# Antibody variants against the DNA sulfur modification protein DndE

The target is the bacterial DNA sulfur modification protein DndE.

Target sequence: MIVKQIRLSQKAKERLSRLKSRTGINNWNVLCRWALCYSLKQGTIPANIEFGEESNLEMSWYTFTGENSEIYDSLMIAWCKKMGLETDSKTLAKYFRLNLERGISYLAGTKFITNIDDLLQLVMEG

Starting antibody Fv, numbered sequentially along each chain: VH: QVQLVQSGAEVKKPGASVKVSCKASGYTDTDAAVHWVRQAPGQGLEWMGYIIHLLRFTKYAQNFQDRVTMTRDTSISTAYMELSRLRSDDTAVYYCARINVDYKGSLAMAYWGQGTTVTVSS VL: DIVMSQSPSSLSASVGDRVTITCKSSQSVIFPSNGKNGLAWYQQKPGKSPKLLIYWASNRASGVPDRFSGSGSGTDFTLTISSLQPEDFATYYCQQTVSNFTFGQGTKLEIK

The two are predicted to dock like this:
């Protein structure tokens, strides 16, 4: 378990609302899983930014991962190792959120996503 | 090498359900889509949908939307397709298929199961 | 759904012939994000699973002989077999991978 609760900035919540409208995906956890995977495939370390105001959008780790909790743990550990980062719990939690927020920003800023198969192609291109 | 091995042929009556399995070996990519495609006798290929287990996401073709369910069991590297309320025109060979990640983001179906014949007759 | 139309529906040819099969989509199959054509070609022999020949409209899949080539962009695509071999008698399908993964109706290639 990388974090107990996943909390998103107000900007991330607004971006997810646009993505929901554009893709027809109604569940926040689904969009967040796509966003994380897209950010991890970029091959760069997200900038250590301040997220600004927190939103009221939150979910448990289990809501985010479902039955795949161990797979997401391994994914974050492997990503941090690949990027030359530490894999202690503090570092994993930090870069989980940085990648999640960056992924949401990238997908919301991508003007070409008009349906879910556009998103599938982007995530697989990596 | 990825190999996809499907469950054996099935004979069903109209109104029943069928569940076809597709077991992957050689390579286990939990974020790869598993597609299902069918082919009626003497007919072309018809896409039914896909499942991406890591993302907990499914997409179904519209004409199957209310009758098809796709699931996966990653502990045994197996995908399932269940089709309910079978009709005689559901008689077909059912294939699972996956992409090859080495094809630079292509979603083309590079790996195919051997097919499962489902016969629906009174 | 994007409708994929193949032409011809069948043809007869001799070993050594140059064969061309066309595929037309009802709308563009270009991914806006990368400008590539989400178009694939498959070969299928009786009683066998389809075999991928071409991805991204023009890239040969691993192990596919050089005599197979794909071309086209947007809505109009062509599969060419430059010198037909005995093992090439099969049914050929195009497929778009942009939205809902629809296939063409197939083109049956028979020996003359």
């Amino acid at each position: 378990m990388i974090v107990k609760q996943i909390r998103l900035s107000q900007k991330a919540k607004e971006r997810l609302s646009r993505l929901k409208s554009r893709t027809g995906i109604n569940n926040w956890n689904v969009l967040c899983r796509w966003a994380l995977c897209y950010s991890l495939k970029q091959g760069t370390i997200p900038a250590n930014i301040e997220f600004g105001e927190e939103s009221n959008l939150e979910m448990s780790w289990y809501t985010f991962t479902g039955e795949n909790s161990e797979i997401y743990d391994s994914l974050m550990i492997a990503w941090c190792k690949k990027m030359g980062l530490e894999t202690d719990s503090k570092t994993l939690a930090k870069y989980f959120r940085l990648n999640l927020e960056r992924g949401i920003s990238y997908l919301a800023g991508t003007k070409f996503i008009t349906n879910i198969d556009d998103l599938l192609q982007l995530v697989m291109e990596g | 090498q990825v190999q996809l091995v499907q469950s054996g042929a099935e004979v069903k009556k109209p109104g029943a359900s069928v569940k076809v399995s597709c077991k992957a070996s050689g390579y286990t990519d939990t974020d790869a889509a598993v597609h299902w495609v069918r082919q009626a006798p003497g007919q072309g290929l018809e896409w039914m949908g896909y499942i991406i287990h890591l993302l907990r996401f499914t997409k179904y073709a519209q004409n199957f939307q209310d009758r098809v369910t796709m699931t996966r069991d990653t502990s045994i590297s197996t995908a399932y397709m269940e089709l309910s309320r079978l009709r005689s025109d559901d008689t077909a060979v059912y294939y699972c298929a996956r992409i090859n990640v080495d094809y630079k983001g292509s979603l083309a179906m590079a790996y195919w199961g051997q097919g499962t014949t489902v016969t629906v007759s009174s | 759904d994007i409708v994929m139309s193949q032409s011809p529906s069948s043809l007869s040819a001799s070993v050594g012939d140059r064969v061309t099969i066309t595929c037309k989509s009802s709308q563009s199959v270009i991914f806006p994000s990368n400008g590539k054509n989400g178009l694939a070609w498959y070969q299928q022999k009786p009683g066998k699973s389809p075999k991928l020949l071409i991805y991204w409209a023009s890239n040969r899949a691993s192990g596919v002989p050089d005599r197979f080539s794909g071309s086209g962009s947007g809505t109009d695509f062509t599969l060419t077999i430059s010198s037909l071999q005995p093992e090439d008698f099969a049914t050929y399908y195009c497929q778009q991978t942009v939205s809902n993964f629809t296939f063409g109706q197939g083109t049956k290639l028979e020996i003359k």

All structures here, and all verdicts on whether an edit strengthens, weakens or maintains binding, are computed rather than measured.

## Light-chain CDR-L1 beside target E125 and F112

The first design carries light-chain N34H and ranks far lower than the starting antibody, which serves as the template until a design outranks it. Light-chain N34 forms a hydrogen bond with target E125. The histidine variant cannot be placed reliably on the target, so its contacts are unknown.

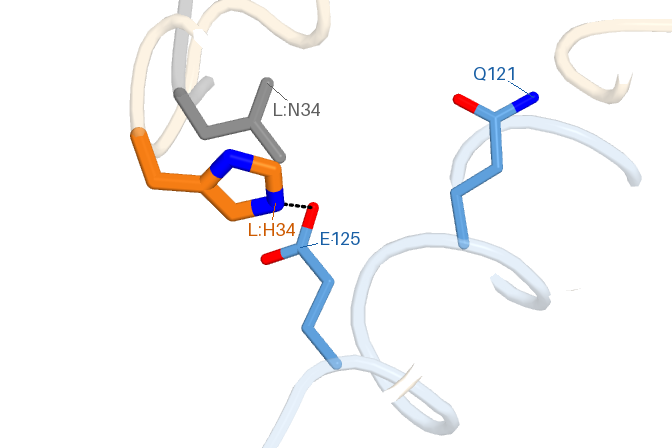
Light-chain N34H is shown near target Q121 and E125, with the old side chain in gray, the new one in orange and target residues in blue. These views use one predicted model apiece and draw its polar contacts as dashes; only those that persist from model to model count as bonds in the text.

With light-chain N34Y, predicted affinity decreases, and the template keeps its asparagine. Again the model gives no trustworthy picture of the complex. Both replacements put a ring where a small amide was, which suggests that a compact hydrogen-bond donor suits the space beside target E125.

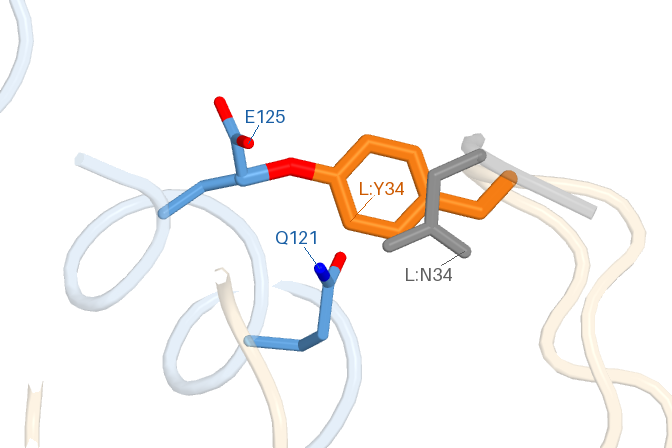
Light-chain N34Y is shown with target Q121 and E125.

Light-chain P32I, in the same loop, is predicted to be tolerated, with no gain that would carry it forward. Isoleucine rests against target F112 as proline does, while elsewhere heavy-chain F57 loses contact with target I25. Either nonpolar side chain seems an adequate partner for the target's aromatic ring.

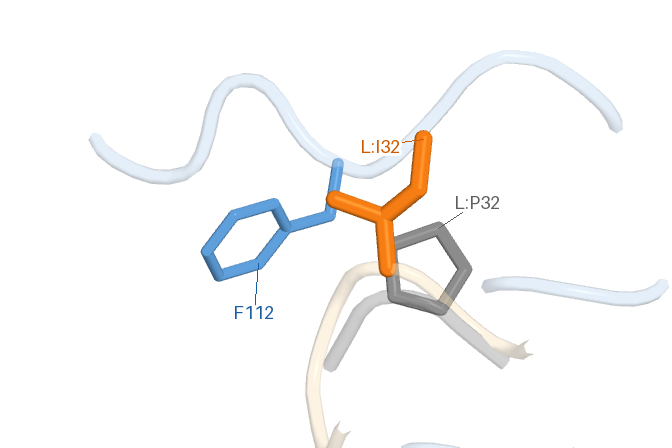
Light-chain P32I appears beside target F112.

## Heavy-chain CDR-H1 and target I71

The design with heavy-chain T30L comes out ahead in the prediction and becomes the template. Threonine only grazes target I71, whereas the longer, nonpolar leucine settles against it, a plausible source of the gain.

Other contacts shift too and may contribute. Heavy-chain D31 gains a salt bridge to target K41, light-chain S99 a hydrogen bond to target D117, and light-chain F101 a contact with target L120. Meanwhile heavy-chain Y50 loses its hydrogen bond to target D117, and heavy-chain F57 and K59 no longer lie against target I25 and D117, respectively.

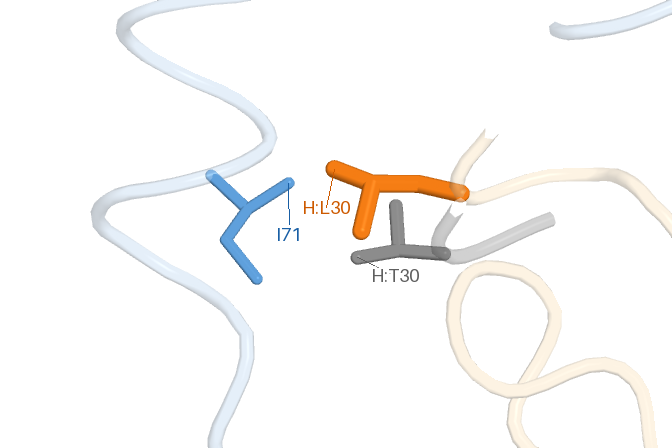
Heavy-chain T30L is drawn with target I71.

## Light-chain CDR-L1 and target Q121

Light-chain F31V increases predicted affinity by a large margin and joins heavy-chain T30L in the template. Both phenylalanine and valine lean on target Q121, so the contacts do not explain the gain. A small side chain may simply fit this polar stretch of the target more easily than a bulky ring.

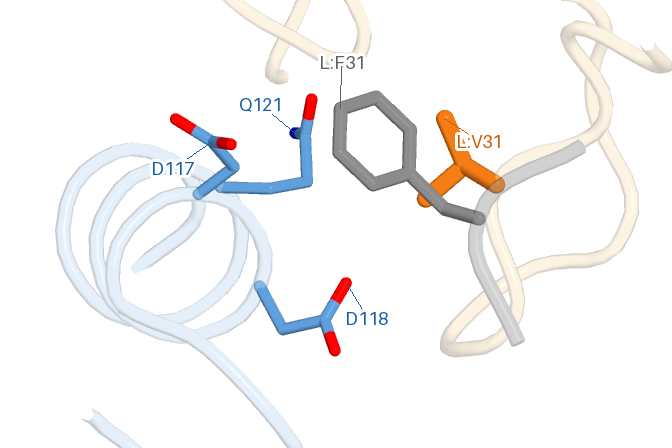
Light-chain F31V is shown among target D117, D118 and Q121.

## Heavy-chain CDR-H2 around target R33 and W34

Heavy-chain L55W is predicted to be severely damaging and is dropped. Leucine nestles against target R33, W34 and C37, with a backbone hydrogen bond to R33. Tryptophan keeps all of this and also reaches target V123, and contacts with target D117 are gained elsewhere.

However, heavy-chain H53 loses its backbone hydrogen bond to target N68, and heavy-chain R56 draws away from target G66 and from the charge of target R33. The large ring probably displaces its neighbors in the loop, a cost that added contacts need not repay.

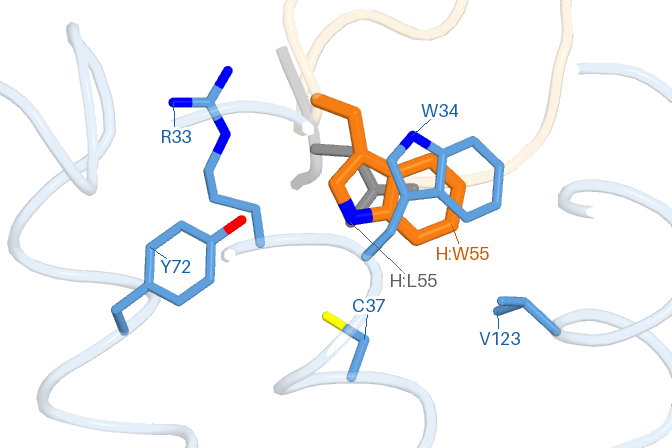
Heavy-chain L55W is shown with target R33, W34, C37, Y72 and V123.

Next door, heavy-chain R56H comes out behind the template in the prediction. Arginine has mixed surroundings: it lies along target R33 and G66 and forms a salt bridge with target E67, but its positive charge sits near that of R33. Histidine keeps only a glancing contact with R33, apparently giving up the useful interactions without adequate return.

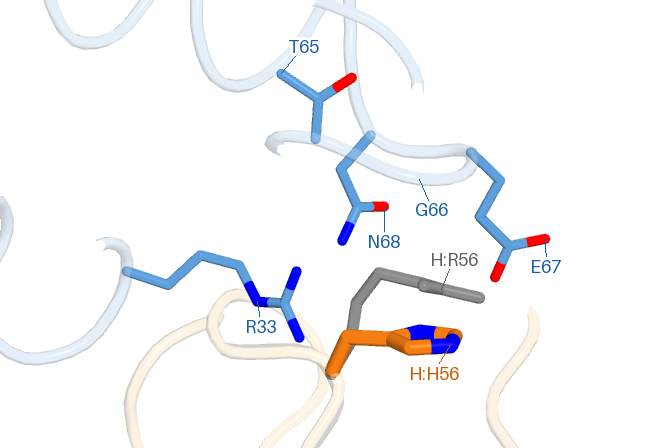
Heavy-chain R56H appears with target R33 and the loop from T65 to N68.

Predicted affinity decreases sharply with heavy-chain I52P, so isoleucine stays. It sits against target W34, which proline hardly reaches. Heavy-chain H53 also loses its hydrogen bonding to target N68, and heavy-chain L54 its packing against target Y72, although contacts with target D117 are gained. Proline restricts the backbone and lacks an amide hydrogen, so it may distort the loop as well as weaken a hydrophobic contact.

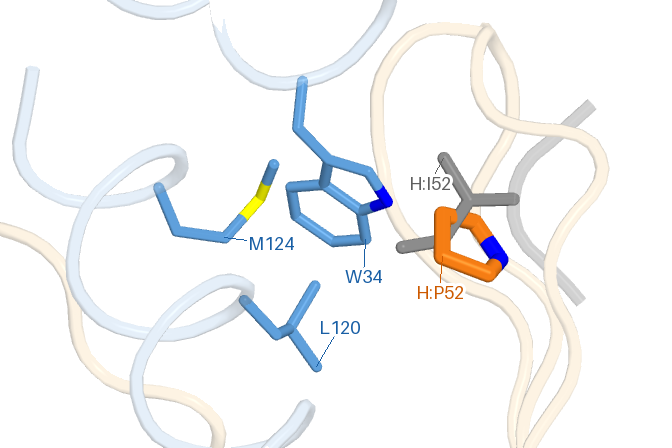
Heavy-chain I52P is drawn with target W34, L120 and M124.

## CDR-H3 and CDR-L1 along the target helix bearing Q121

Heavy-chain L107I, in CDR-H3, ranks lower than the template and is set aside. Both isomers touch target L120, Q121 and M124, so the contacts offer no explanation. Isoleucine branches closer to the backbone and may fit the same helical surface less comfortably.

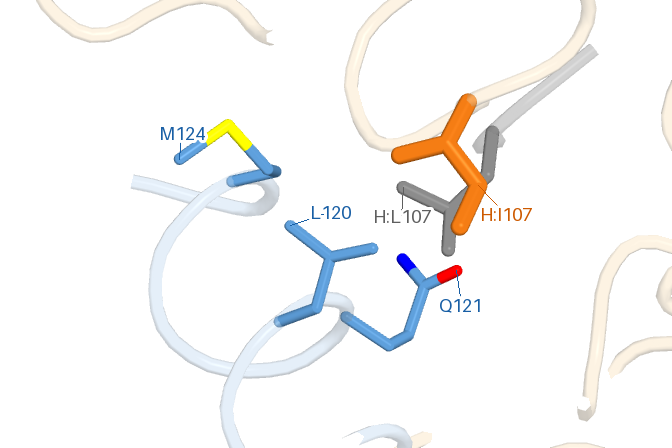
Heavy-chain L107I is shown beside target L120, Q121 and M124.

The design with light-chain S33Y falls behind in the prediction, leaving the template unchanged. Serine only skims target F112, Q121 and E125. Tyrosine presses against these and target L122, and forms hydrogen bonds with E125 and the backbone of Q121. Target Q121 also trades a backbone hydrogen bond with heavy-chain G105 for one with light-chain T97. That rearrangement may cost more than the new contacts supply.

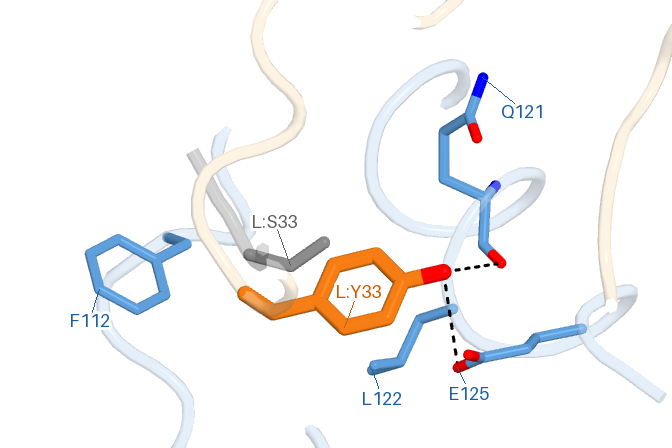
Light-chain S33Y appears with target F112, Q121, L122 and E125.

## Polar surfaces near target E67 and E125

Heavy-chain R56A is predicted to be tolerated, ranking about level with the template without replacing it. Alanine gives up the salt bridge to target E67 and the contact with target G66, and scarcely meets target R33. Elsewhere, heavy-chain framework residue T74 gains contact with target I71. The even result suggests that arginine's attractions and its repulsion from R33 roughly cancel. Lost contacts alone therefore cannot explain why histidine ranks lower.

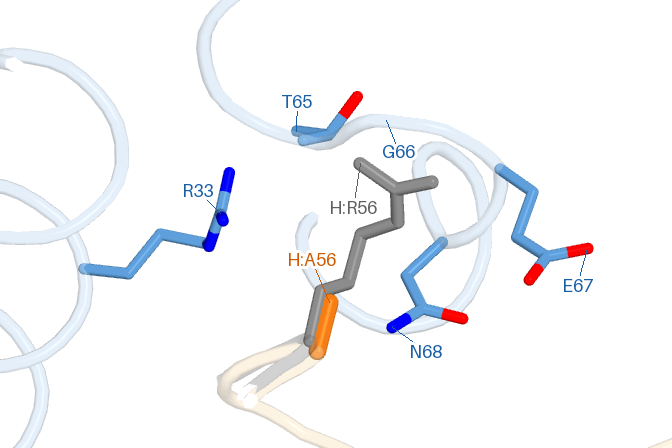
Heavy-chain R56A is shown with target R33, T65, G66, E67 and N68.

Light-chain S33H leaves predicted affinity about the same, and serine is retained. Where serine makes faint contact, histidine lies against target F112, Q121, L122 and E125 and forms a hydrogen bond with E125. Heavy-chain T74 again meets target I71. Unlike tyrosine, histidine preserves the bond between heavy-chain G105 and target Q121, which may be why it is tolerated. Neither ring turns extra contact into a predicted gain.

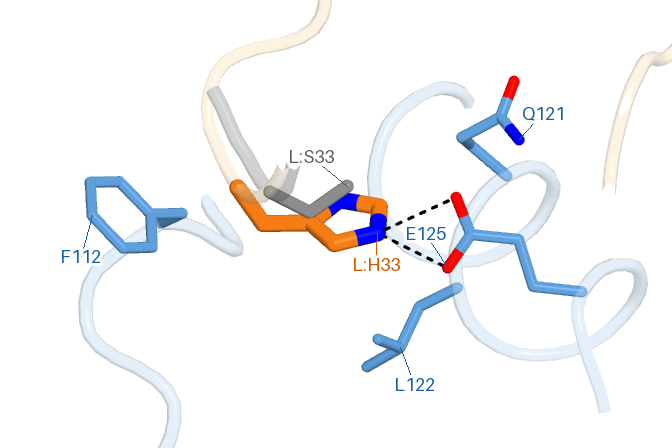
Light-chain S33H is drawn with target F112, Q121, L122 and E125.

## Heavy-chain CDR-H1 and CDR-H2 across the target's helices and loop

Heavy-chain A33G, in CDR-H1, comes out far behind in the prediction and is discarded. Alanine just brushes target M124, and glycine makes no lasting contact with the target. Heavy-chain I52 also loses its hold on target W34. The alanine methyl group may support the neighboring loop, or glycine may leave the backbone too flexible. A residue can thus matter even when it has little direct contact.

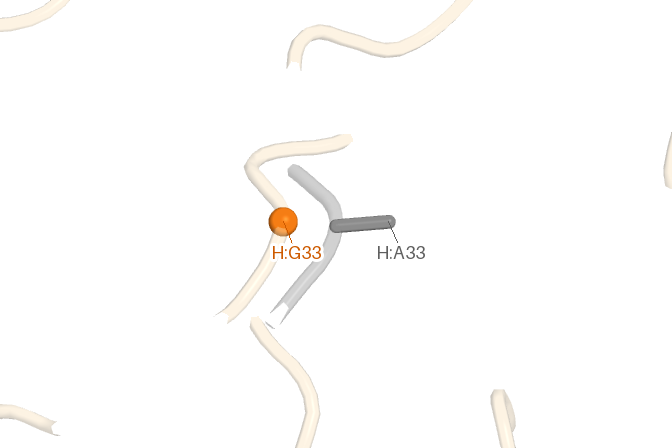
Heavy-chain A33G is shown with no target residue near enough to be drawn.

Heavy-chain R56Q is predicted to be advantageous, and this design becomes the template. Glutamine stays against target R33 and forms a hydrogen bond with the backbone of target T65, giving up the contact with target G66 and the salt bridge to target E67. It likely benefits from removing the charge repulsion while still engaging the target loop, which neither alanine nor histidine does.

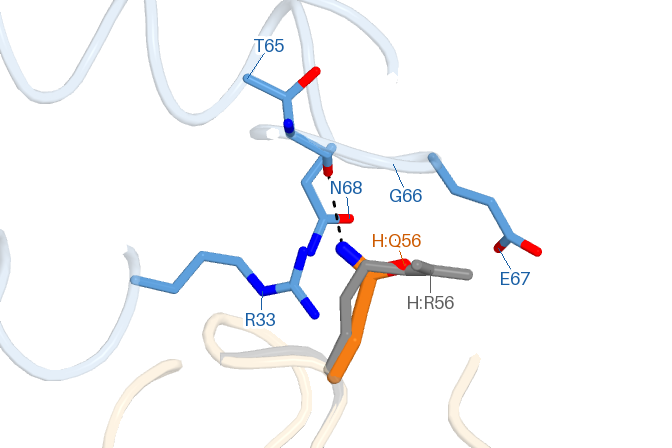
Heavy-chain R56Q appears with target R33 and residues T65 to N68.

With heavy-chain D31L, predicted affinity increases, and the edit enters the template. Aspartate offers a salt bridge to target K41, whereas leucine fits against target C37, K41 and M124. The two sulfur-containing side chains and the hydrocarbon stem of lysine can form a nonpolar patch. Covering it is plausibly worth more than an ion pair that must compete with water.

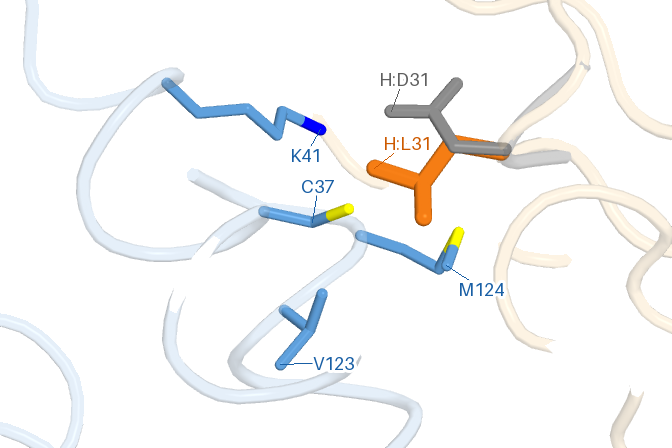
Heavy-chain D31L is shown with target C37, K41, V123 and M124.

Heavy-chain Q56E ranks about level with this template, which keeps glutamine. Here glutamine forms hydrogen bonds with the backbone of target T65 and E67. Glutamate retains the bond to E67 and touches target G66, but brings its negative charge close to that of E67. The similar ranking fits the idea that reaching the loop backbone is useful, and that either side chain can do so.

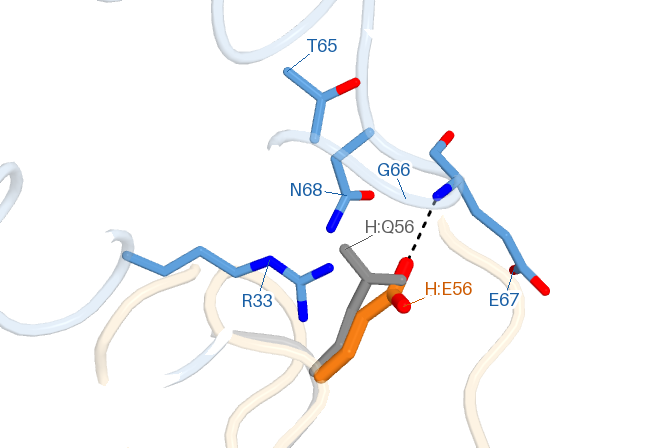
Heavy-chain Q56E is drawn with target R33, T65, G66, E67 and N68.

## Light-chain CDR-L2 near target Q121

Light-chain W56Y makes little difference to predicted affinity and is not adopted. Tryptophan has only marginal contact with target Q121 and E125, and tyrosine with Q121 alone, while heavy-chain I99 gains contact with target M124. This position appears peripheral enough to accept either aromatic residue.

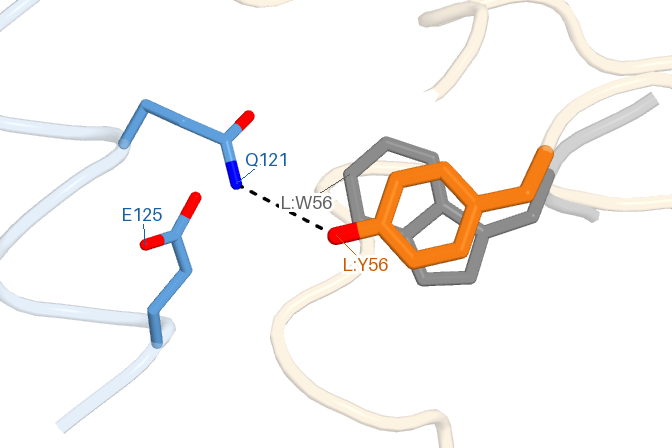
Light-chain W56Y is shown near target Q121 and E125.

## The whole interface

The highest-ranking design combines heavy-chain T30L, D31L and R56Q with light-chain F31V. It comes out far ahead of the starting antibody in the prediction, and its interface is modelled with confidence.

Final sequence: VH: QVQLVQSGAEVKKPGASVKVSCKASGYTDLLAAVHWVRQAPGQGLEWMGYIIHLLQFTKYAQNFQDRVTMTRDTSISTAYMELSRLRSDDTAVYYCARINVDYKGSLAMAYWGQGTTVTVSS VL: DIVMSQSPSSLSASVGDRVTITCKSSQSVIVPSNGKNGLAWYQQKPGKSPKLLIYWASNRASGVPDRFSGSGSGTDFTLTISSLQPEDFATYYCQQTVSNFTFGQGTKLEIK

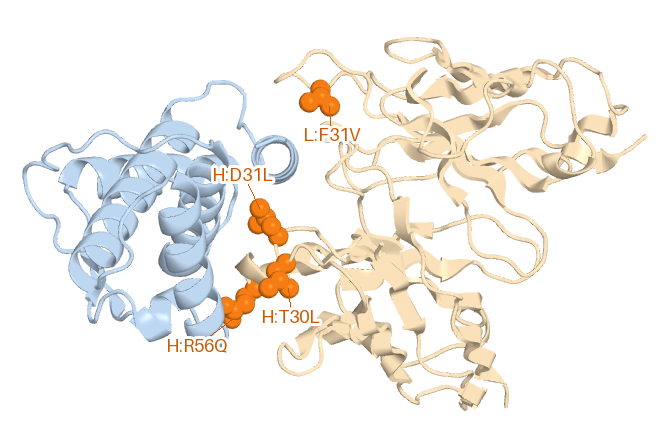
The final complex is shown with the target in pale blue, the antibody in pale orange and the side chains that differ from the start as orange spheres.

The predictions favor a hydrophobic center built on CDR-H2, where heavy-chain I52, L54, L55 and F57 together cover target W34, C37, Y72 and nearby residues. They also favor leucine at heavy-chain 107 against target L120, Q121 and M124, and at heavy-chain 31 against target C37, K41 and M124. Leucine is preferred at heavy-chain 30 too, although in the final model the clear contact with target I71 comes from heavy-chain T74. At light-chain 31, beside target Q121, compact valine is strongly preferred to phenylalanine.

Around this center, the favored design places polar groups where they can pair. Glutamine at heavy-chain 56 bonds to the target's loop backbone, with glutamate a comparable choice, and light-chain N34 bonds to target E125. Heavy-chain K59 and light-chain S99 engage target D117, while heavy-chain H53 and G105 make backbone hydrogen bonds to target N68 and Q121, though no edit tests these four positions directly.

The predictions argue against proline at heavy-chain 52, glycine at heavy-chain 33, tryptophan at heavy-chain 55, histidine at heavy-chain 56 and isoleucine at heavy-chain 107. In the light chain, they disfavor histidine or tyrosine at 34 and tyrosine at 33. Overall, they favor aliphatic side chains on the target's nonpolar patches and modest hydrogen-bonding groups on its polar ones, sized to leave neighboring loop contacts intact.